# Design review: a nanobody against UPF0235 protein EYQ81_13020

The target is EYQ81_13020, a UPF0235 family protein from Alphaproteobacteria; the sequence used may be one domain of it. The site spans parts of two helices and their neighboring loops. The binder is a 114-residue nanobody (VHH).

Target sequence: MPTFQLPFTIRGDRVRVLVRVTPKASRIEVSGTELGADGRTYLKVRVTTASENGKANRAVIKLLAKLWGAEVTLISGATARLKALVISGDATSQLRHLQEWLKQHQTGAH

Starting nanobody: QVQLVESGGGLVQAEGSLRLSCLVSGDWSGAYFMGWYRQAPGKQREFVARITKGGILIYADSVRGRFTISKDNSKKTLYLQMGSLQPEDTAVYYCRLLNDGSYWGQGTQVTVSS

Predicted starting complex, target first:
Amino acid sequence: MPTFQLPFTIRGDRVRVLVRVTPKASRIEVSGTELGADGRTYLKVRVTTASENGKANRAVIKLLAKLWGAEVTLISGATARLKALVISGDATSQLRHLQEWLKQHQTGAH
Amino acid sequence: QVQLVESGGGLVQAEGSLRLSCLVSGDWSGAYFMGWYRQAPGKQREFVARITKGGILIYADSVRGRFTISKDNSKKTLYLQMGSLQPEDTAVYYCRLLNDGSYWGQGTQVTVSS
């Protein structure tokens, strides 16, 4: 099937990742994907920090950088729960890596 | 703090092979990834290969199948084995380590002659 349900898309020479962030959660985790009202799919991310002073942003970036072994940068949504990030590196190889990671993260949910 | 020192660059004929080394001083156990980048004259620095903390190997499409990244924990050394080299692979090659900071070596020149 096509990738229209994935939260990862190529934008130029980078991969854009859409996330929905829940601050002040009980633990730090990626908790699946969610289809937004705008028809786009978001990666659900929970962090324990408050959203003020960019704390949630830094926590999300650190979590995903560690999880993917990649450099992650916020490009929009600094004060919103819906955020866009980019992952540096070759876009095609990064997209392949993230798609495989998502399959493994969602093992049993084909 | 972390210091990275590359070696093994040089002049090689097309279709040849070369192995780059990157000696790491300092603590690398917390790295999110270690990898290789390159910069050809007049071009932006580009990703070549990386190894993640979990041992996942990721390659740029232009080098996949020709280059192999590896590491030796006992020698604290990252390697890039480069095979089937082409003139387009000519560049300064940089070793990188990313944790909460970002660390780069000073680079080693690789020149592939036709």

All structures and outcomes here are computed predictions, and none is an experimental measurement. Numbering runs sequentially along each chain, without an antibody scheme. Mutations are always in the binder, and each step is made from and compared with the current lead, initially the starting nanobody.

## CDR1 and the surface around the target's Gly69

Step 1 makes Tyr32→Met in CDR1, which underperforms badly in silico. The binder's tyrosine rests against the target's Ala65 and Lys66, and with methionine the complex cannot be modelled reliably. A flexible chain may be a poor substitute for a flat ring lying along this helix.

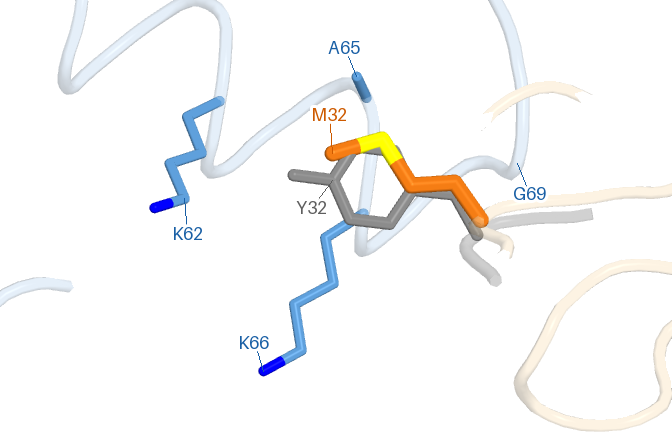
Tyr32→Met near the target's Ala65 and Lys66, with the old side chain gray, the new one orange and target residues blue. Throughout, dashed lines are the polar contacts of just the one model drawn; only those that persist from model to model count as bonds in the text.

Step 2 combines Arg50→Lys, Leu98→Ile and Asp100→Glu, and is inferior by the score. In the lead, CDR2's Arg50 hydrogen-bonds to the backbone of the target's Gly69, while in CDR3 Leu98 meets the target's Glu71 and Asp100 grazes its Lys62. These conservative swaps keep the charges but alter reach and shape. The variant has no dependable placement, and the cause cannot be assigned to one mutation.

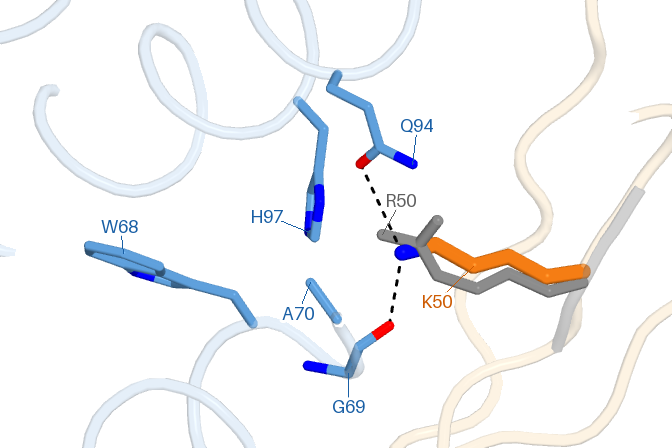
Arg50→Lys beside the target's Gly69, Ala70 and Gln94.

In step 3, Tyr32→Gly is strongly disfavored by the calculation. Glycine removes the side chain that covers the target's Ala65 and Lys66, and the binding mode becomes uncertain. Lost surface and a looser CDR1 could both contribute.

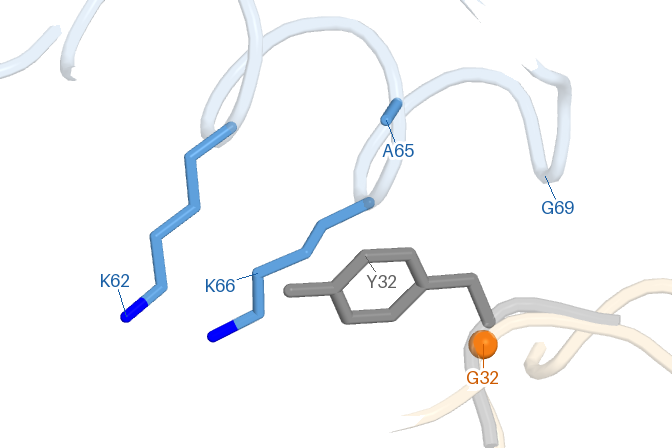
Tyr32→Gly, laid onto the lead's pose, near the target's Ala65 and Lys66.

Step 4 brings together Tyr32→Glu, Arg50→Tyr and Leu98→Phe, and predicted affinity is far lower. The binder gives up both the ring against the target's Lys66 and the arginine bonded to its Gly69, while adding bulk beside its Glu71. No credible complex emerges, so the separate effects are unknown.

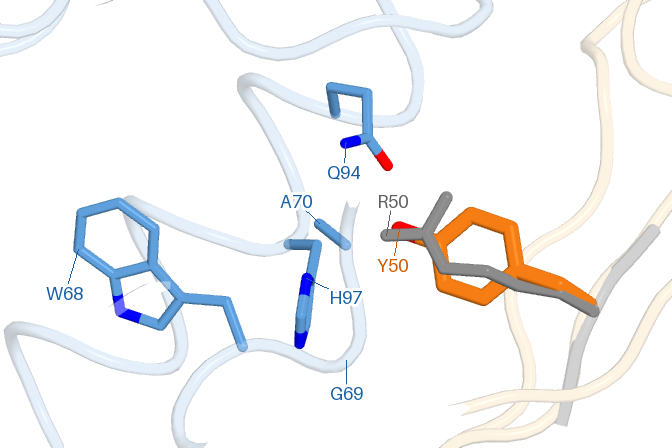
Arg50→Tyr, superimposed on the lead's pose, by the target's Gly69 and Ala70.

With Met34→Leu in CDR1 and Gly101→Asp in CDR3, step 5 scores about level with the lead. Neither position touches the target consistently before or after, which probably explains the indifference. The starting nanobody remains the lead.

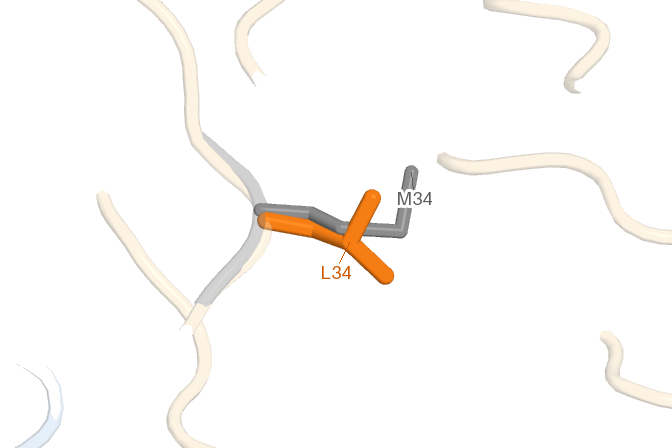
Met34→Leu, with no target residue close enough to draw.

Step 6 tries Phe33→Tyr, Leu98→Tyr and Asp100→Glu, and is far inferior by the score. The binder's Phe33 lies over the target's Gly69 and Ala70, small residues that let a ring approach the backbone. An added hydroxyl might be hard to accommodate there, but the variant's placement is unresolved and either CDR3 mutation could be responsible.

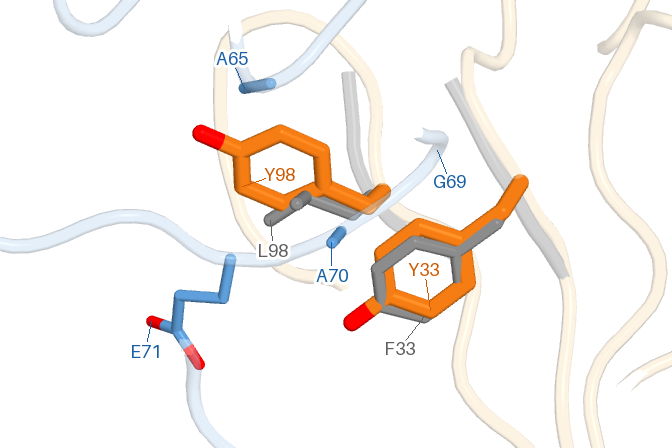
Phe33→Tyr and Leu98→Tyr, overlaid on the lead's pose, with the target's Gly69, Ala70 and Glu71.

## CDR2 and the helix carrying the target's His97

Ile58→Asn, in step 7, gives much lower predicted affinity. The binder's isoleucine sits against the target's His97, and with asparagine the model no longer settles on a binding mode. This lone mutation suggests that the position needs nonpolar surface, which a small amide supplies poorly.

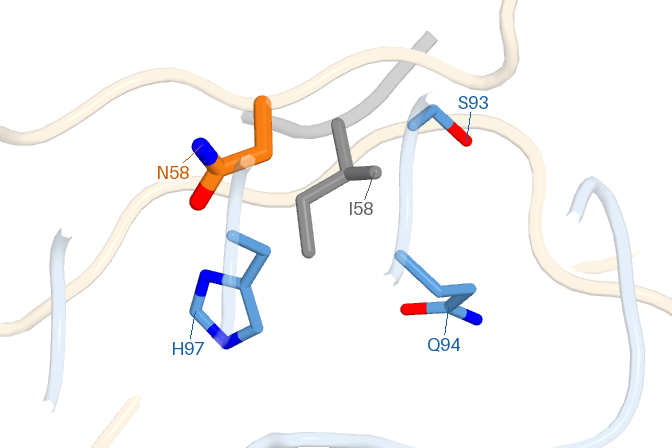
Ile58→Asn facing the target's Ser93, Gln94 and His97.

Step 8 makes Ile56→Arg, which outperforms the lead in silico. Isoleucine only brushes the target's His97. Arginine lies against that residue, forms a salt bridge with the target's Glu100 and hydrogen-bonds to its Gln104. A long side chain with a positive tip appears to reach polar partners that isoleucine cannot use. This variant becomes the current lead.

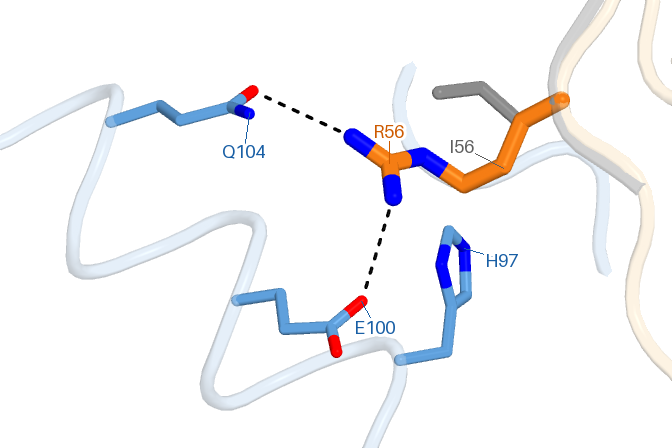
Ile56→Arg with the target's His97, Glu100 and Gln104.

## CDR1, CDR3 and the stretch from the target's Ala65 to Glu71

Step 9 combines Tyr32→Phe, Tyr59→Val and Leu98→Pro, and is heavily disfavored by the calculation. In the lead, the binder's Tyr59 bonds through its backbone to the target's Ser93, while Tyr32 and Leu98 meet the target's Lys66 and Glu71 respectively. The variant cannot be placed with confidence. Proline could distort CDR3, so the result does not establish that Tyr32 needs its hydroxyl.

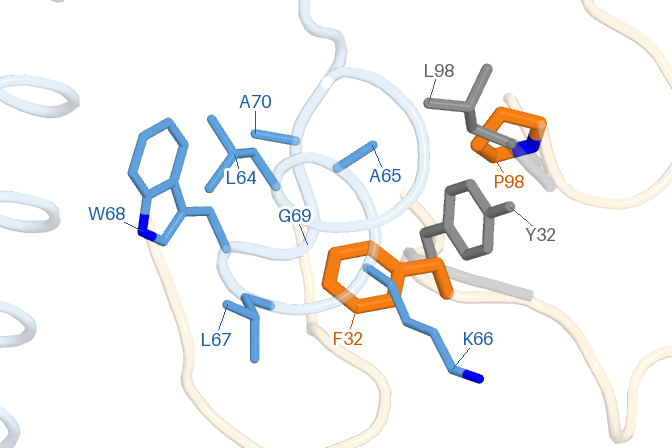
Tyr32→Phe and Leu98→Pro, laid onto the lead's pose, near the target's Ala65, Lys66 and Ala70.

For Tyr32→Arg, Arg50→His and Arg96→Thr in step 10, predicted affinity is again far lower. The lead's Arg50 hydrogen-bonds to the target's Gly69 and Gln94, and its Arg96 forms a salt bridge with the target's Glu71. The shorter replacements are unlikely to preserve these links, and the ring at binder position 32 goes too. No trustworthy model is available to separate these effects.

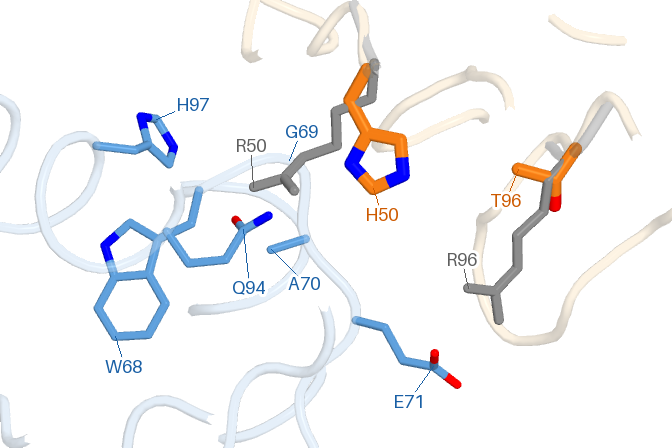
Arg50→His and Arg96→Thr, superimposed on the lead's pose, with the target's Gly69, Glu71 and Gln94.

Step 11 makes Leu98→Phe alone, and it is superior by the score. Both side chains lean on the target's Glu71, though the ring may cover its aliphatic portion more fully. Elsewhere, the binder's Lys53 is no longer close to the target's Lys66, possibly easing repulsion. Phe98 joins Arg56 in the current lead. The same mutation is part of step 4, a reminder that a poor combination can hide a useful member.

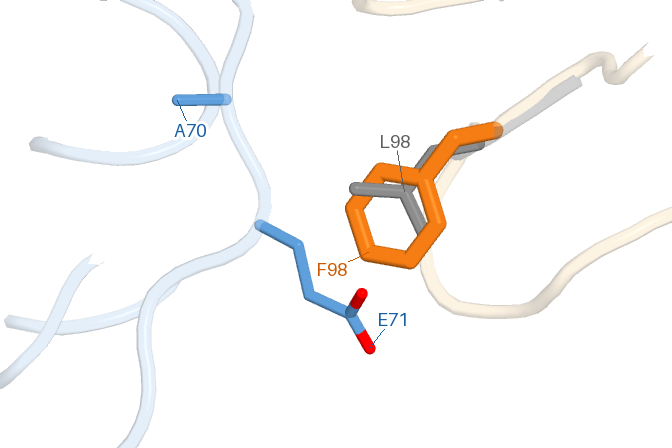
Leu98→Phe next to the target's Ala70 and Glu71.

Tyr32→Arg by itself, in step 12, underperforms by a wide margin in silico. The ring against the target's Ala65 and Lys66 gives way to a positive chain near the target's lysines, and the docking becomes unreliable. Repulsion is possible, but neutral replacements also fare badly, so loss of the tyrosine is the more general explanation.

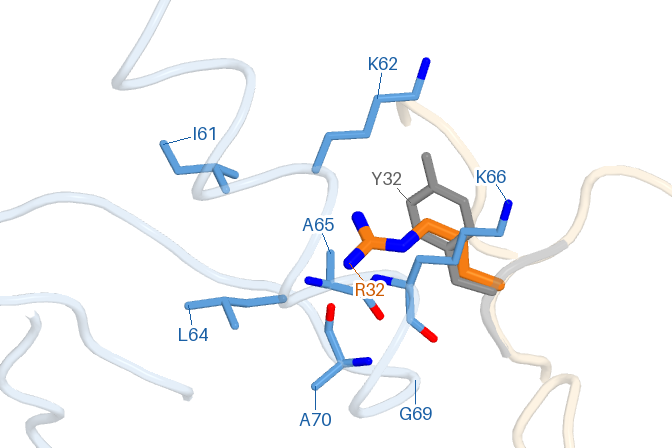
Tyr32→Arg, overlaid on the lead's pose, near the target's Lys62, Ala65 and Lys66.

In step 13, Tyr32→Pro is far inferior by the score. Proline's small ring constrains the backbone and offers little reach toward the target's Ala65 and Lys66. The binding mode is again uncertain, consistent with a need for tyrosine's broad face.

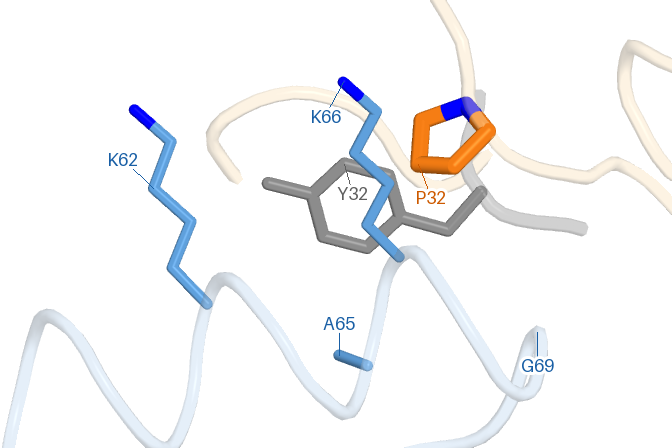
Tyr32→Pro beside the target's Ala65 and Lys66.

## CDR2 and the stretch from the target's Asp90 to Glu100

Step 14 introduces Arg56→Gln, Ile58→Phe and Arg96→Lys, and predicted affinity is higher. Where Ile58 meets only the target's His97, Phe58 spreads across its Asp90, Ser93, Gln94 and His97. The binder's Gln56 stays against His97 but lacks arginine's hydrogen bond to the target's Gln104, and its Lys96 retains the salt bridge to the target's Glu71.

Nearby contacts rearrange too. The binder's Tyr59 backbone and framework Arg64 now engage the target's Asp90, while the binder's Ala60 and Asp61 release it and Asp61 loses a salt bridge to the target's Arg96. The broader footprint of Phe58 is a plausible source of the gain, though it is not isolated. All three mutations enter the current lead.

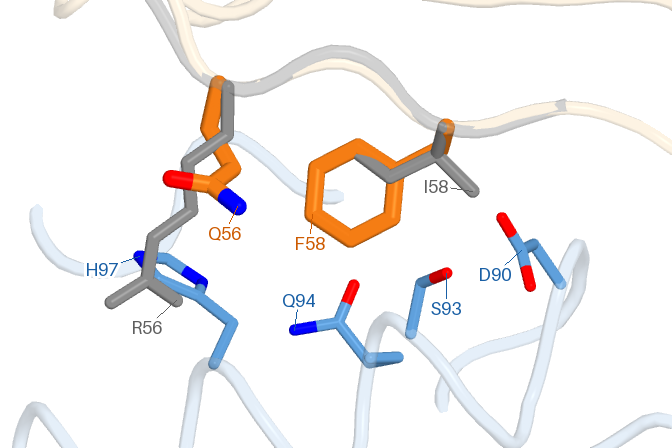
Ile58→Phe and Arg56→Gln, with the old binder laid onto the new pose, by the target's Asp90, Ser93, Gln94 and His97.

Step 15 pairs Gly30→Ser with Gln56→Arg, and the pair is favored by the calculation. The binder's position 30 has no persistent target contact with either residue. Its Arg56 keeps the contact with the target's His97 and adds a salt bridge to the target's Glu100. This echoes step 8 and points toward arginine, although serine could also affect the shape of CDR1. Both are carried into the current lead.

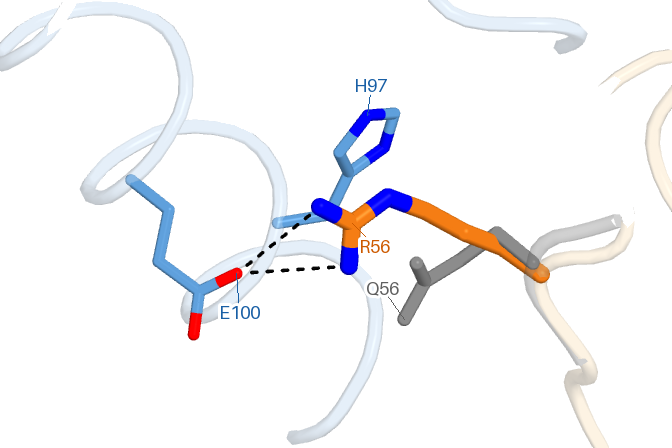
Gln56→Arg with the target's His97 and Glu100.

Tyr32→Gln with Phe58→Leu, in step 16, greatly underperforms in silico. The binder loses an aromatic ring from each of the target's two helices, one at Ala65 and Lys66 and the other around Gln94 and His97. No convincing complex results. Given the earlier results at binder position 32, the cost of leucine itself is unclear.

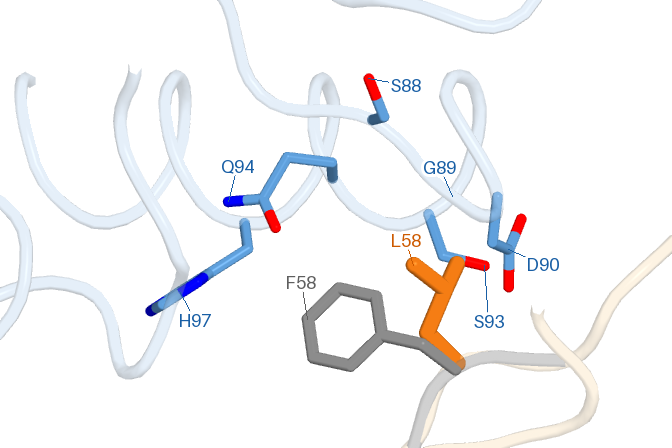
Phe58→Leu, laid onto the lead's pose, near the target's Asp90, Ser93, Gln94 and His97.

Step 17 makes Gly54→Lys, Phe58→Ile and Lys96→Arg, and predicted affinity is much lower. The binder's position 54 stays out of regular contact, and its position 96 still pairs with the target's Glu71. Ile58, however, reaches only the target's His97. The binder's Tyr59 backbone bond shifts from the target's Asp90 back to Ser93, and the binder's Arg64 trades its salt bridge with Asp90 for an unfavorable approach to the target's Arg96. This largely reverses the rearrangement of step 14 and supports a role for Phe58, without excluding the other mutations.

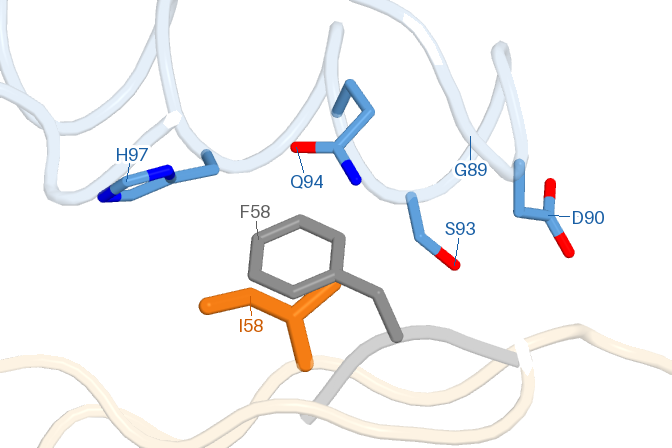
Phe58→Ile facing the target's Asp90, Ser93, Gln94 and His97.

In step 18, Arg56→Thr with Phe58→Ser is strongly disfavored by the calculation. The lead uses both positions to cover the target's His97, with Arg56 also reaching its Glu100. Short hydroxyl side chains probably supply neither the surface nor the charge, and the variant's position on the target is left in doubt.

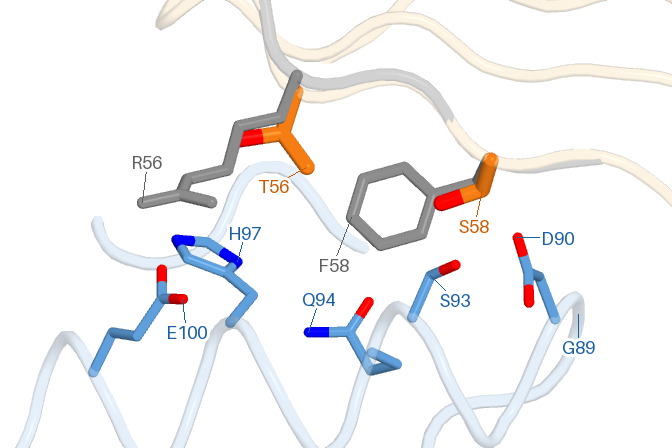
Phe58→Ser and Arg56→Thr, overlaid on the lead's pose, with the target's Gln94, His97 and Glu100.

## The whole interface

The best design comes from step 15 and carries Gly30→Ser, Ile56→Arg, Ile58→Phe, Arg96→Lys and Leu98→Phe. It is far superior to the start by the score, and its interface is predicted with confidence.

Final nanobody: QVQLVESGGGLVQAEGSLRLSCLVSGDWSSAYFMGWYRQAPGKQREFVARITKGGRLFYADSVRGRFTISKDNSKKTLYLQMGSLQPEDTAVYYCKLFNDGSYWGQGTQVTVSS

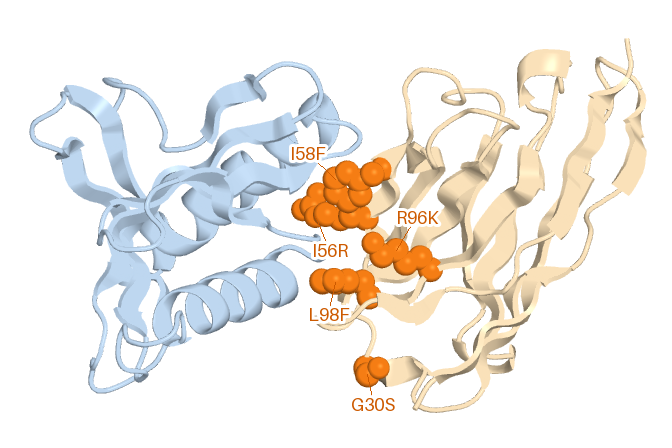
The final complex, with the target pale blue, the binder pale orange and side chains that differ from the start as orange spheres.

The predictions favor an aromatic ring against each target helix. Binder Tyr32 covers the target's Ala65 and Lys66, and every lone replacement tried is very costly, though no other aromatic is tested alone. Binder Phe58 spans the target's Asp90 to His97, where designs with smaller residues fare worse. Between the helices, the models place binder Phe33 over the target's Gly69 and Ala70, with binder Arg50 bonding to its Gly69 backbone and Gln94. Both are changed only in combinations, so the case for keeping them is less direct.

The predictions also favor positive side chains opposite the target's acids: binder Arg56 for Glu100, Arg64 for Asp90 and Lys96 for Glu71. Arginine at binder position 96 makes the same salt bridge, and phenylalanine is preferred to leucine beside it at 98. The changes to avoid, on this computed evidence, are replacing Tyr32 with a nonaromatic residue, making position 58 small or polar, and stripping the long cationic side chains that reach those acids.